# Substitutions in a minibinder against the toxin PasT

The binder covered a largely nonpolar surface of PasT, a persistence and stress-resistance toxin from Pseudomonadota, where strands and loops lie beside a helical stretch.

Target sequence: MPTIRRSALVEHSAAHMFDLVNDVQAYPRRFRWCSGATVLEQGEDRLVARLDLGLGSFSTWFMTENTLERPHSIDMQLRDGPFKQLHGRWEFHALAEDACKVTLTLEFEPSSRLLGPALAIGFQGLADRMVNDFVRVADEG

Starting binder, 76 residues: SEKVEKKLLRLIMNFLDKASKMSIDSAIKSAREFKKEIAKDPEIMSEMDSEEQIKKFMRALNASLVIQLILIFYPN

This is the structural model for those sequences.
């Protein structure tokens, strides 16, 4: 199973970055690629959410069950979507009071082997984009 | 098969190259037509044994196109 990994060093605390990534209801206003976000279940250590991604009316969606360990990690498991299996993990490693290393790791299995290569390329780009976008949002404010 | 996988990847990459030169609205329309073309390709469709497999394939194809078009049209 291919593993995609992207890291960044940021001048923000681990807790700040955790809260930014975990605030999924803010995604549609923060990211052009996100057309919707619906929280289905929420607790201190758990979040089930649906994310809609799109280019105008041309869209797709994922539903994930996230296990939360604030401020250290968000572990994401696909519950429904266009893939057979998707596992993601955000890690927030504190380097200082106001600095951390943010890492996104993705592993996936396509629902059709025919699309494996195309999806691998897309997911690498998406991982890079998501990490860059969260760094930008954090720096802006 | 590996041959069909390579064919599909080539078709997708060729489509994305063309779409990158379009407006967003034209690219969306073209993506929908591309999906219809793939659904009619007998070599590709023969890799699937059931209506359920075809539905899963088309859902995954759609997701692949959405992700790739986002990367093209919504740069950082």

The binder's fourth helix ran between the target's strand residues L53, L55, F58 and T60 and its helical segment from L114 to R129. The first helix met target L114 to A118, and the second covered target L55 and F58. All structures and binding effects described here were computed, not measured. Each variant was compared with the parent, the best design up to that point, and substitutions always refer to the binder.

## E47M+N62L

E47M+N62L was classified as affinity-reducing in the prediction. M47 touched target L114 as glutamate had. L62 stayed against target F58 but, lacking a polar group, lost asparagine's hydrogen bond to the target's S59 backbone. Leaving that backbone without a partner may have contributed, although neither substitution was tested alone.

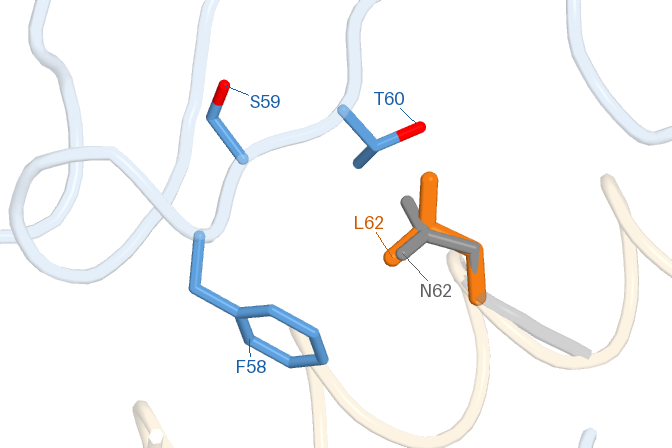
N62L beside target F58, S59 and T60, with the old side chain gray, the new one orange and target residues blue. Dashes in these pictures mark polar contacts in a single prediction; some don't hold up in repeat predictions, and the text doesn't count them.

## A63Q+L71W

With A63Q+L71W, the binder was predicted to be a far looser partner. A63 had fitted against target T60, P82 and F83. Glutamine hydrogen-bonded to T60 and the W61 backbone but lost F83, while W71 extended from target G125 to G122, L126 and R129. Despite these additions, the larger side chains probably crowded a close fit.

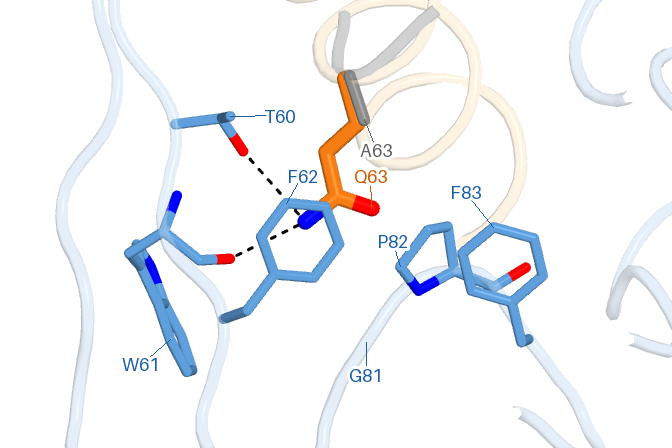
A63Q among target T60, W61, F62, P82 and F83.

## I67N+P75T

I67N+P75T was a probable impairment to modelled binding. Isoleucine had rested on target G122, whereas asparagine hydrogen-bonded to its backbone, and T75 made fuller contact with target R129 than proline had. Binder A63 and S64 lost target F83 and L119, respectively. A polar amide may have been a poor replacement for hydrocarbon here, since burying it requires shedding water.

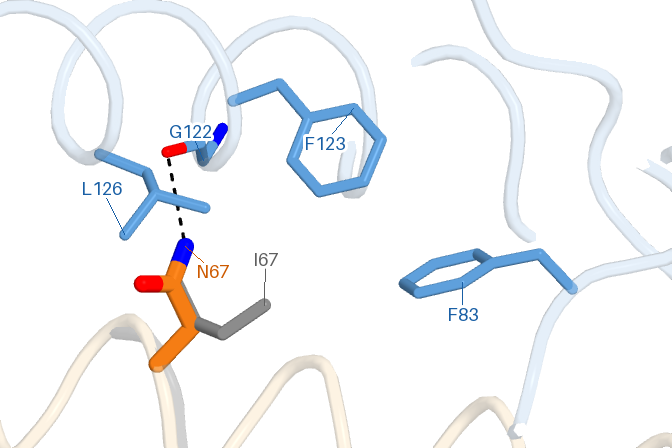
I67N near target F83, G122, F123 and L126.

## R59E+N62Q+S64V

The prediction classed R59E+N62Q+S64V as affinity-reducing. R59 had formed a salt bridge with target D80 and a hydrogen bond to the G81 backbone; glutamate lost both and only grazed P82. Q62 preserved asparagine's contacts, and V64 added target A118 to L119. Placing a negative charge near D80 was the likeliest liability.

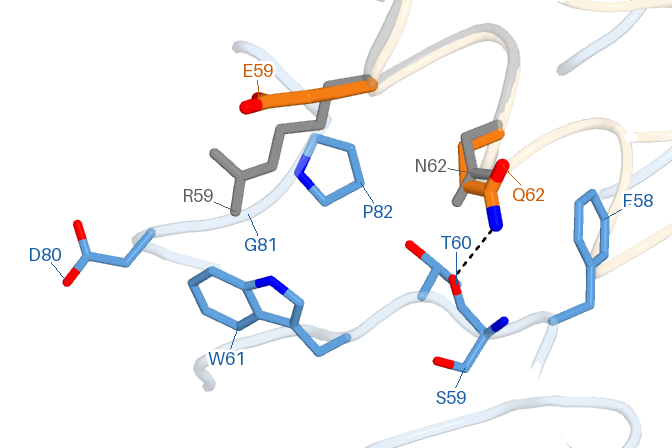
R59E and N62Q with target F58, S59, D80, G81 and P82.

## I12L+K56D+L69Y

Engineering in I12L+K56D+L69Y gave a looser predicted partner. Position 12 remained marginal, and D56 kept its backbone hydrogen bond to target S111. L69 had touched both target L55 and F58, but tyrosine retained only F58, and binder I28 also lost L55. The larger ring may have disturbed this nonpolar cluster.

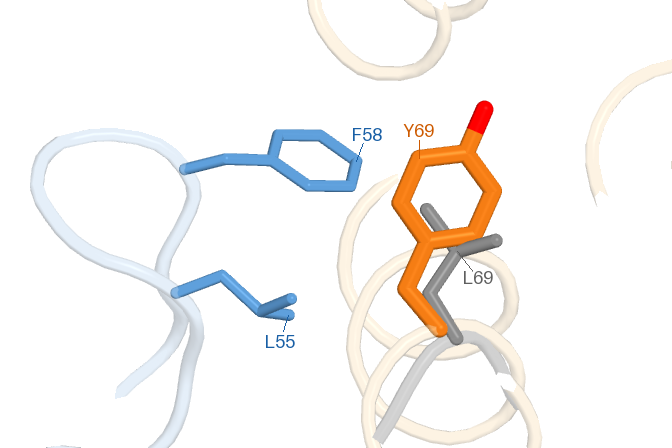
L69Y beside target L55 and F58.

## L9M+I28V+A60E

L9M+I28V+A60E probably made no difference to modelled binding. M9 retained target P117 and A118, while the shorter V28 kept F58 but lost L55. Alanine 60 had scarcely reached the target, whereas glutamate contacted F83 and P110 and hydrogen-bonded to S111 and S112. Gains and losses may have cancelled, and the parent was retained.

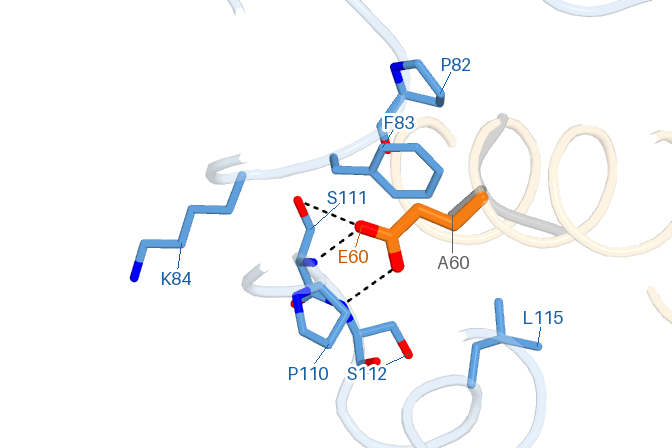
A60E among target F83, P110, S111 and S112.

## E5R+Q68L

E5R+Q68L was predicted to be affinity-neutral. R5 added target P117 to the existing L114 contact. L68 exchanged glutamine's hydrogen bond to the target's A118 backbone for nonpolar contact with I121 and G122. Both positions appeared to tolerate a change of chemistry, at least together.

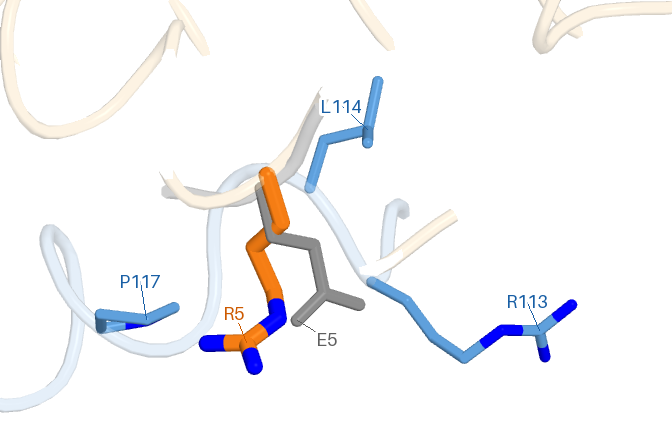
E5R near target R113, L114 and P117.

## E47M+A60V+V66L

The binder carrying E47M+A60V+V66L was expected to hold the target more loosely. M47 again kept target L114, and V60 settled against F83, L115 and L119. L66 added target L53 and G54 to valine's F58, S59 and T60. However, binder A31 and R32 both lost target F58, suggesting that the added bulk displaced the second helix.

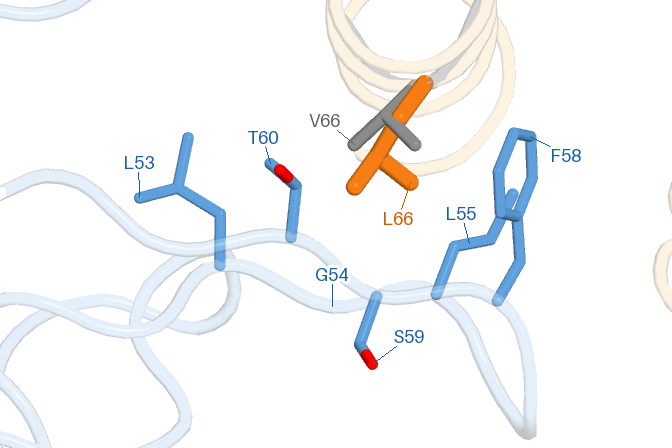
V66L against target L53, G54, F58, S59 and T60.

## K35M+E51P+A60G

K35M+E51P+A60G was a probable improvement in modelled binding and became the parent. M35 lay against target F58 as lysine had, position 51 had no stable target contact before or after, and G60, like alanine, only brushed the surface. The contacts did not explain the gain. Uncharged methionine may suit the aromatic ring, or proline may stabilize the beginning of the fourth helix, but neither effect was isolated.

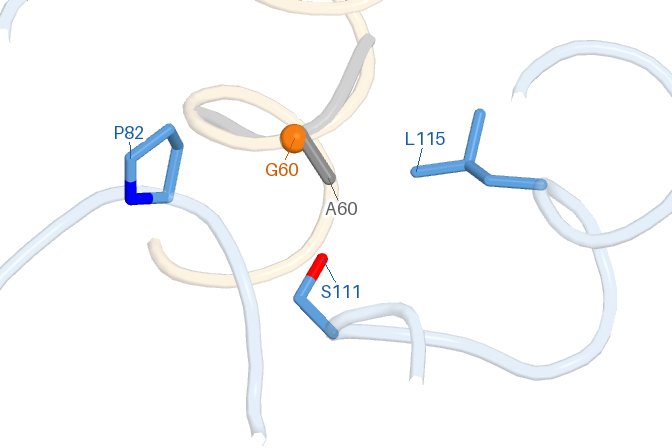
A60G near target P82, S111 and L115.

## L9F+N62Q+V66T

L9F+N62Q+V66T fell in the affinity-neutral class of predictions. F9 added target I121 to P117 and A118. N62 made little contact in the new parent, and glutamine restored both the target F58 contact and the S59 backbone hydrogen bond. Threonine, shaped like valine but more polar, lost target L53 at position 66, perhaps offsetting those gains.

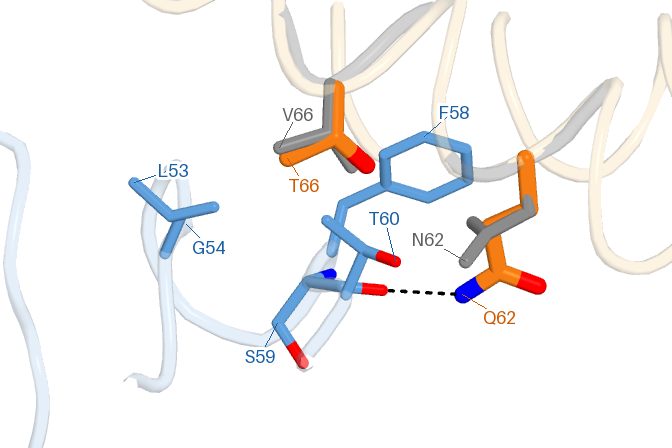
V66T and N62Q with target L53, F58, S59 and T60.

## L9V+V66E+I70L

Introducing L9V+V66E+I70L produced a much looser predicted partner. V9 lost target A118, and L70 traded target W33 for L55, while binder Y74 also lost W33. E66 kept valine's contacts and hydrogen-bonded to the target's L55 and S59 backbones. Those bonds probably could not repay the cost of burying a charge between target L53 and F58.

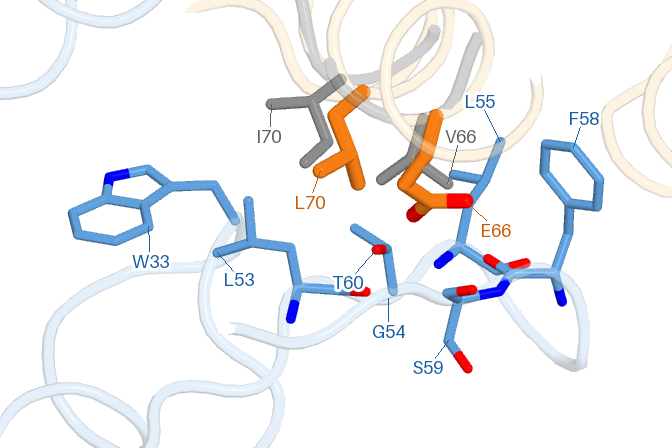
V66E and I70L among target W33, L53, L55, F58 and S59.

## E5Q+N62H

For E5Q+N62H, the calculation indicated no real change in binding. Q5 kept target L114, added P117 and hydrogen-bonded to the R113 backbone. H62 engaged target F58 and the S59 backbone, which the parent's asparagine hardly reached. New hydrogen bonds brought no evident advantage, possibly because water served these groups equally well.

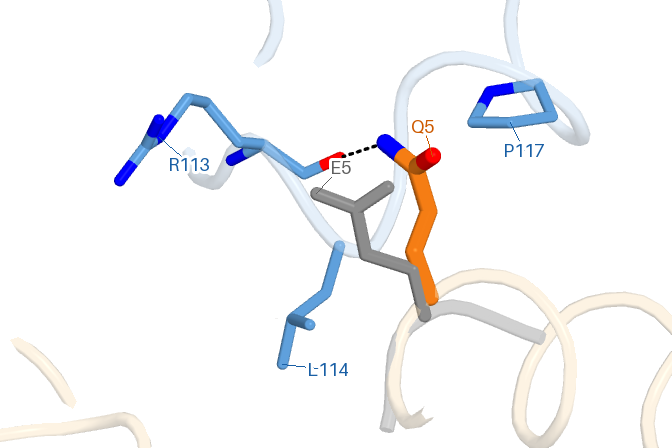
E5Q near target R113, L114 and P117.

## K56R+R59V+I70S

K56R+R59V+I70S was computed to be affinity-neutral. R56 preserved the backbone hydrogen bond to target S111. V59 touched only target P82, giving up the D80 salt bridge, and S70 lost isoleucine's packing against W33, L53 and G54. New contacts from binder Q68 and L71 to the target helix may have compensated. The salt bridge thus appeared dispensable, consistent with repulsion having hurt the earlier R59E variant.

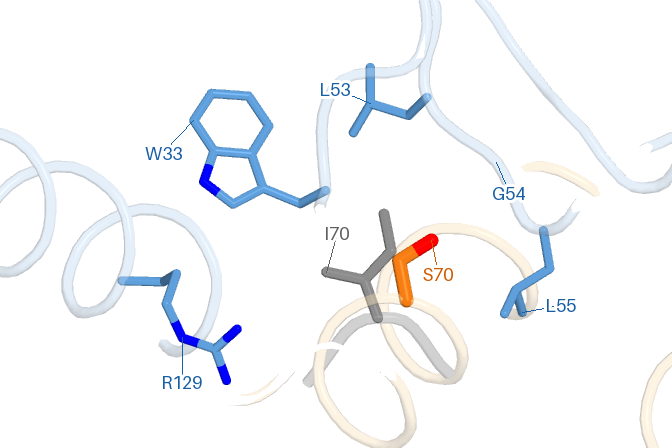
I70S near target W33, L53, G54 and L55.

## F57L+A63H

F57L+A63H made the binder a far looser partner in the model. L57 retained phenylalanine's contacts with target S112, L114 and L115. H63, like glutamine before it, hydrogen-bonded to target T60 and the W61 backbone but lost F83. The repeated pattern suggested that position 63 had little room, although both variants carried a second substitution.

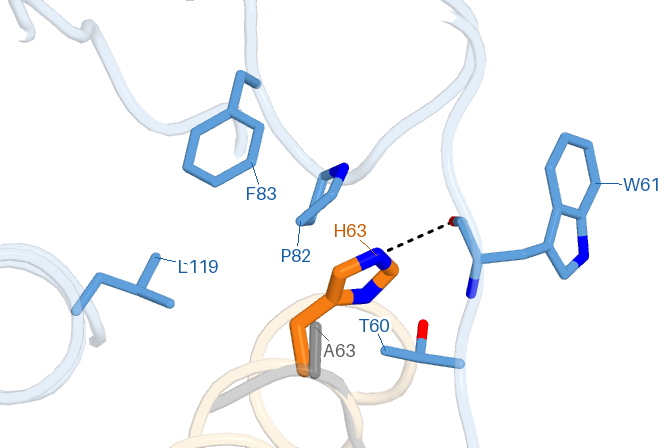
A63H among target T60, W61, P82 and F83.

## L9F+S64V

L9F+S64V was a probable improvement in predicted affinity and became the parent. F9 again reached target I121, and binder I12 and M13 closed onto A118. Serine 64 had touched only target L119, whereas valine also met L115 and A118. Both substitutions plausibly improved nonpolar coverage of the target helix. Each had appeared earlier without a net gain, so accompanying substitutions seemed to matter.

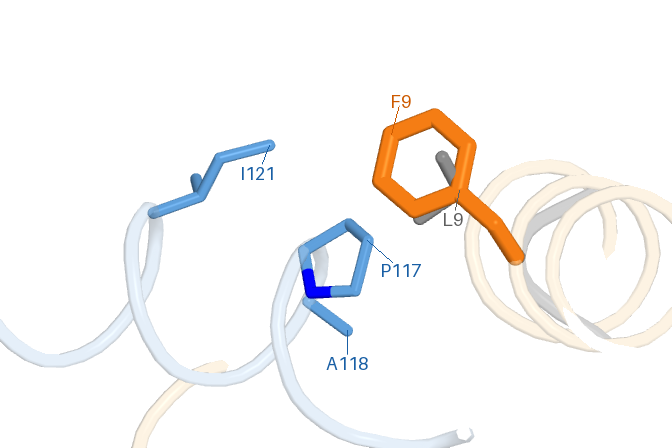
L9F against target P117, A118 and I121.

## I12F+V66H

I12F+V66H was classed as strongly affinity-reducing in the prediction. F12 touched target A118 as isoleucine had, but binder M13 lost that contact. H66 gained target L55 while losing L53 and S59, and binder R32 and M35 both lost target F58. As with leucine at position 66, a larger side chain may have pushed the second helix away.

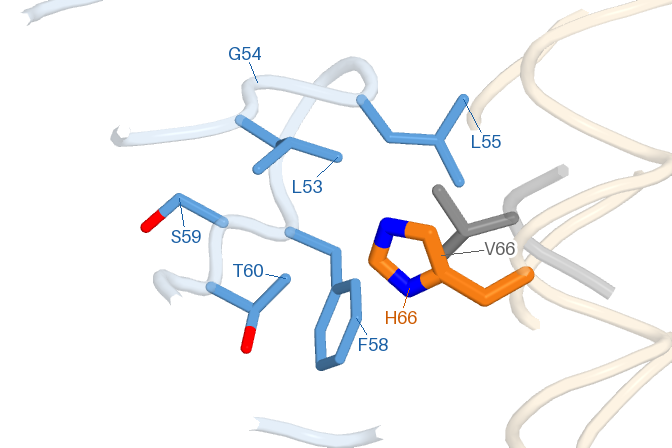
V66H among target L53, L55, F58, S59 and T60.

## The final design and the target's preferences

The best design carried L9F+K35M+E51P+A60G+S64V. It was predicted to bind better than the starting binder, with a confidently modelled interface.

Final sequence: SEKVEKKLFRLIMNFLDKASKMSIDSAIKSAREFMKEIAKDPEIMSEMDSPEQIKKFMRGLNAVLVIQLILIFYPN

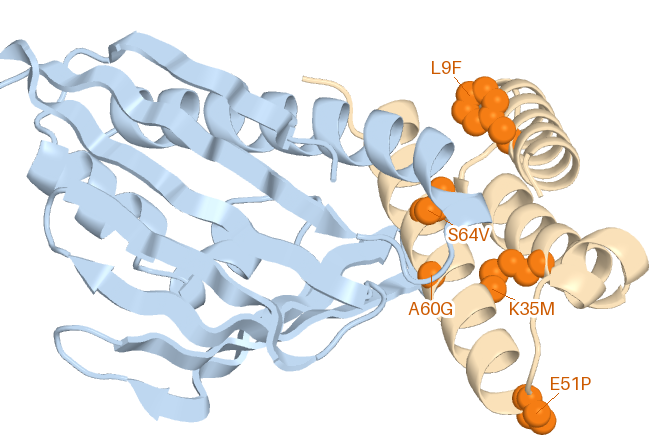
The final complex, with the target pale blue, the binder pale orange and the side chains that differ from the start shown as orange spheres.

The predictions favored nonpolar side chains matched to the available space, although every variant combined substitutions and single-position preferences remained inferences. The target helix around L115, A118, L119 and I121 was best covered with phenylalanine at binder position 9 and valine at 64, alongside F57 and I67. Target L55 and F58 suited the binder's cluster of I28, M35 and L69. At the center, the predictions favored alanine at 63 and compact valine at 66. Binder positions 5, 60, 62 and 68 appeared more permissive, with polar groups favored at 62.

The changes to avoid were bulk at 63, a larger or charged side chain at 66 and, less certainly, a polar residue at 67, tyrosine at 69 or a negative charge at 59 facing target D80. Additional hydrogen bonds did not by themselves improve predicted binding; the models favored close nonpolar packing that left neighboring helices seated on the target.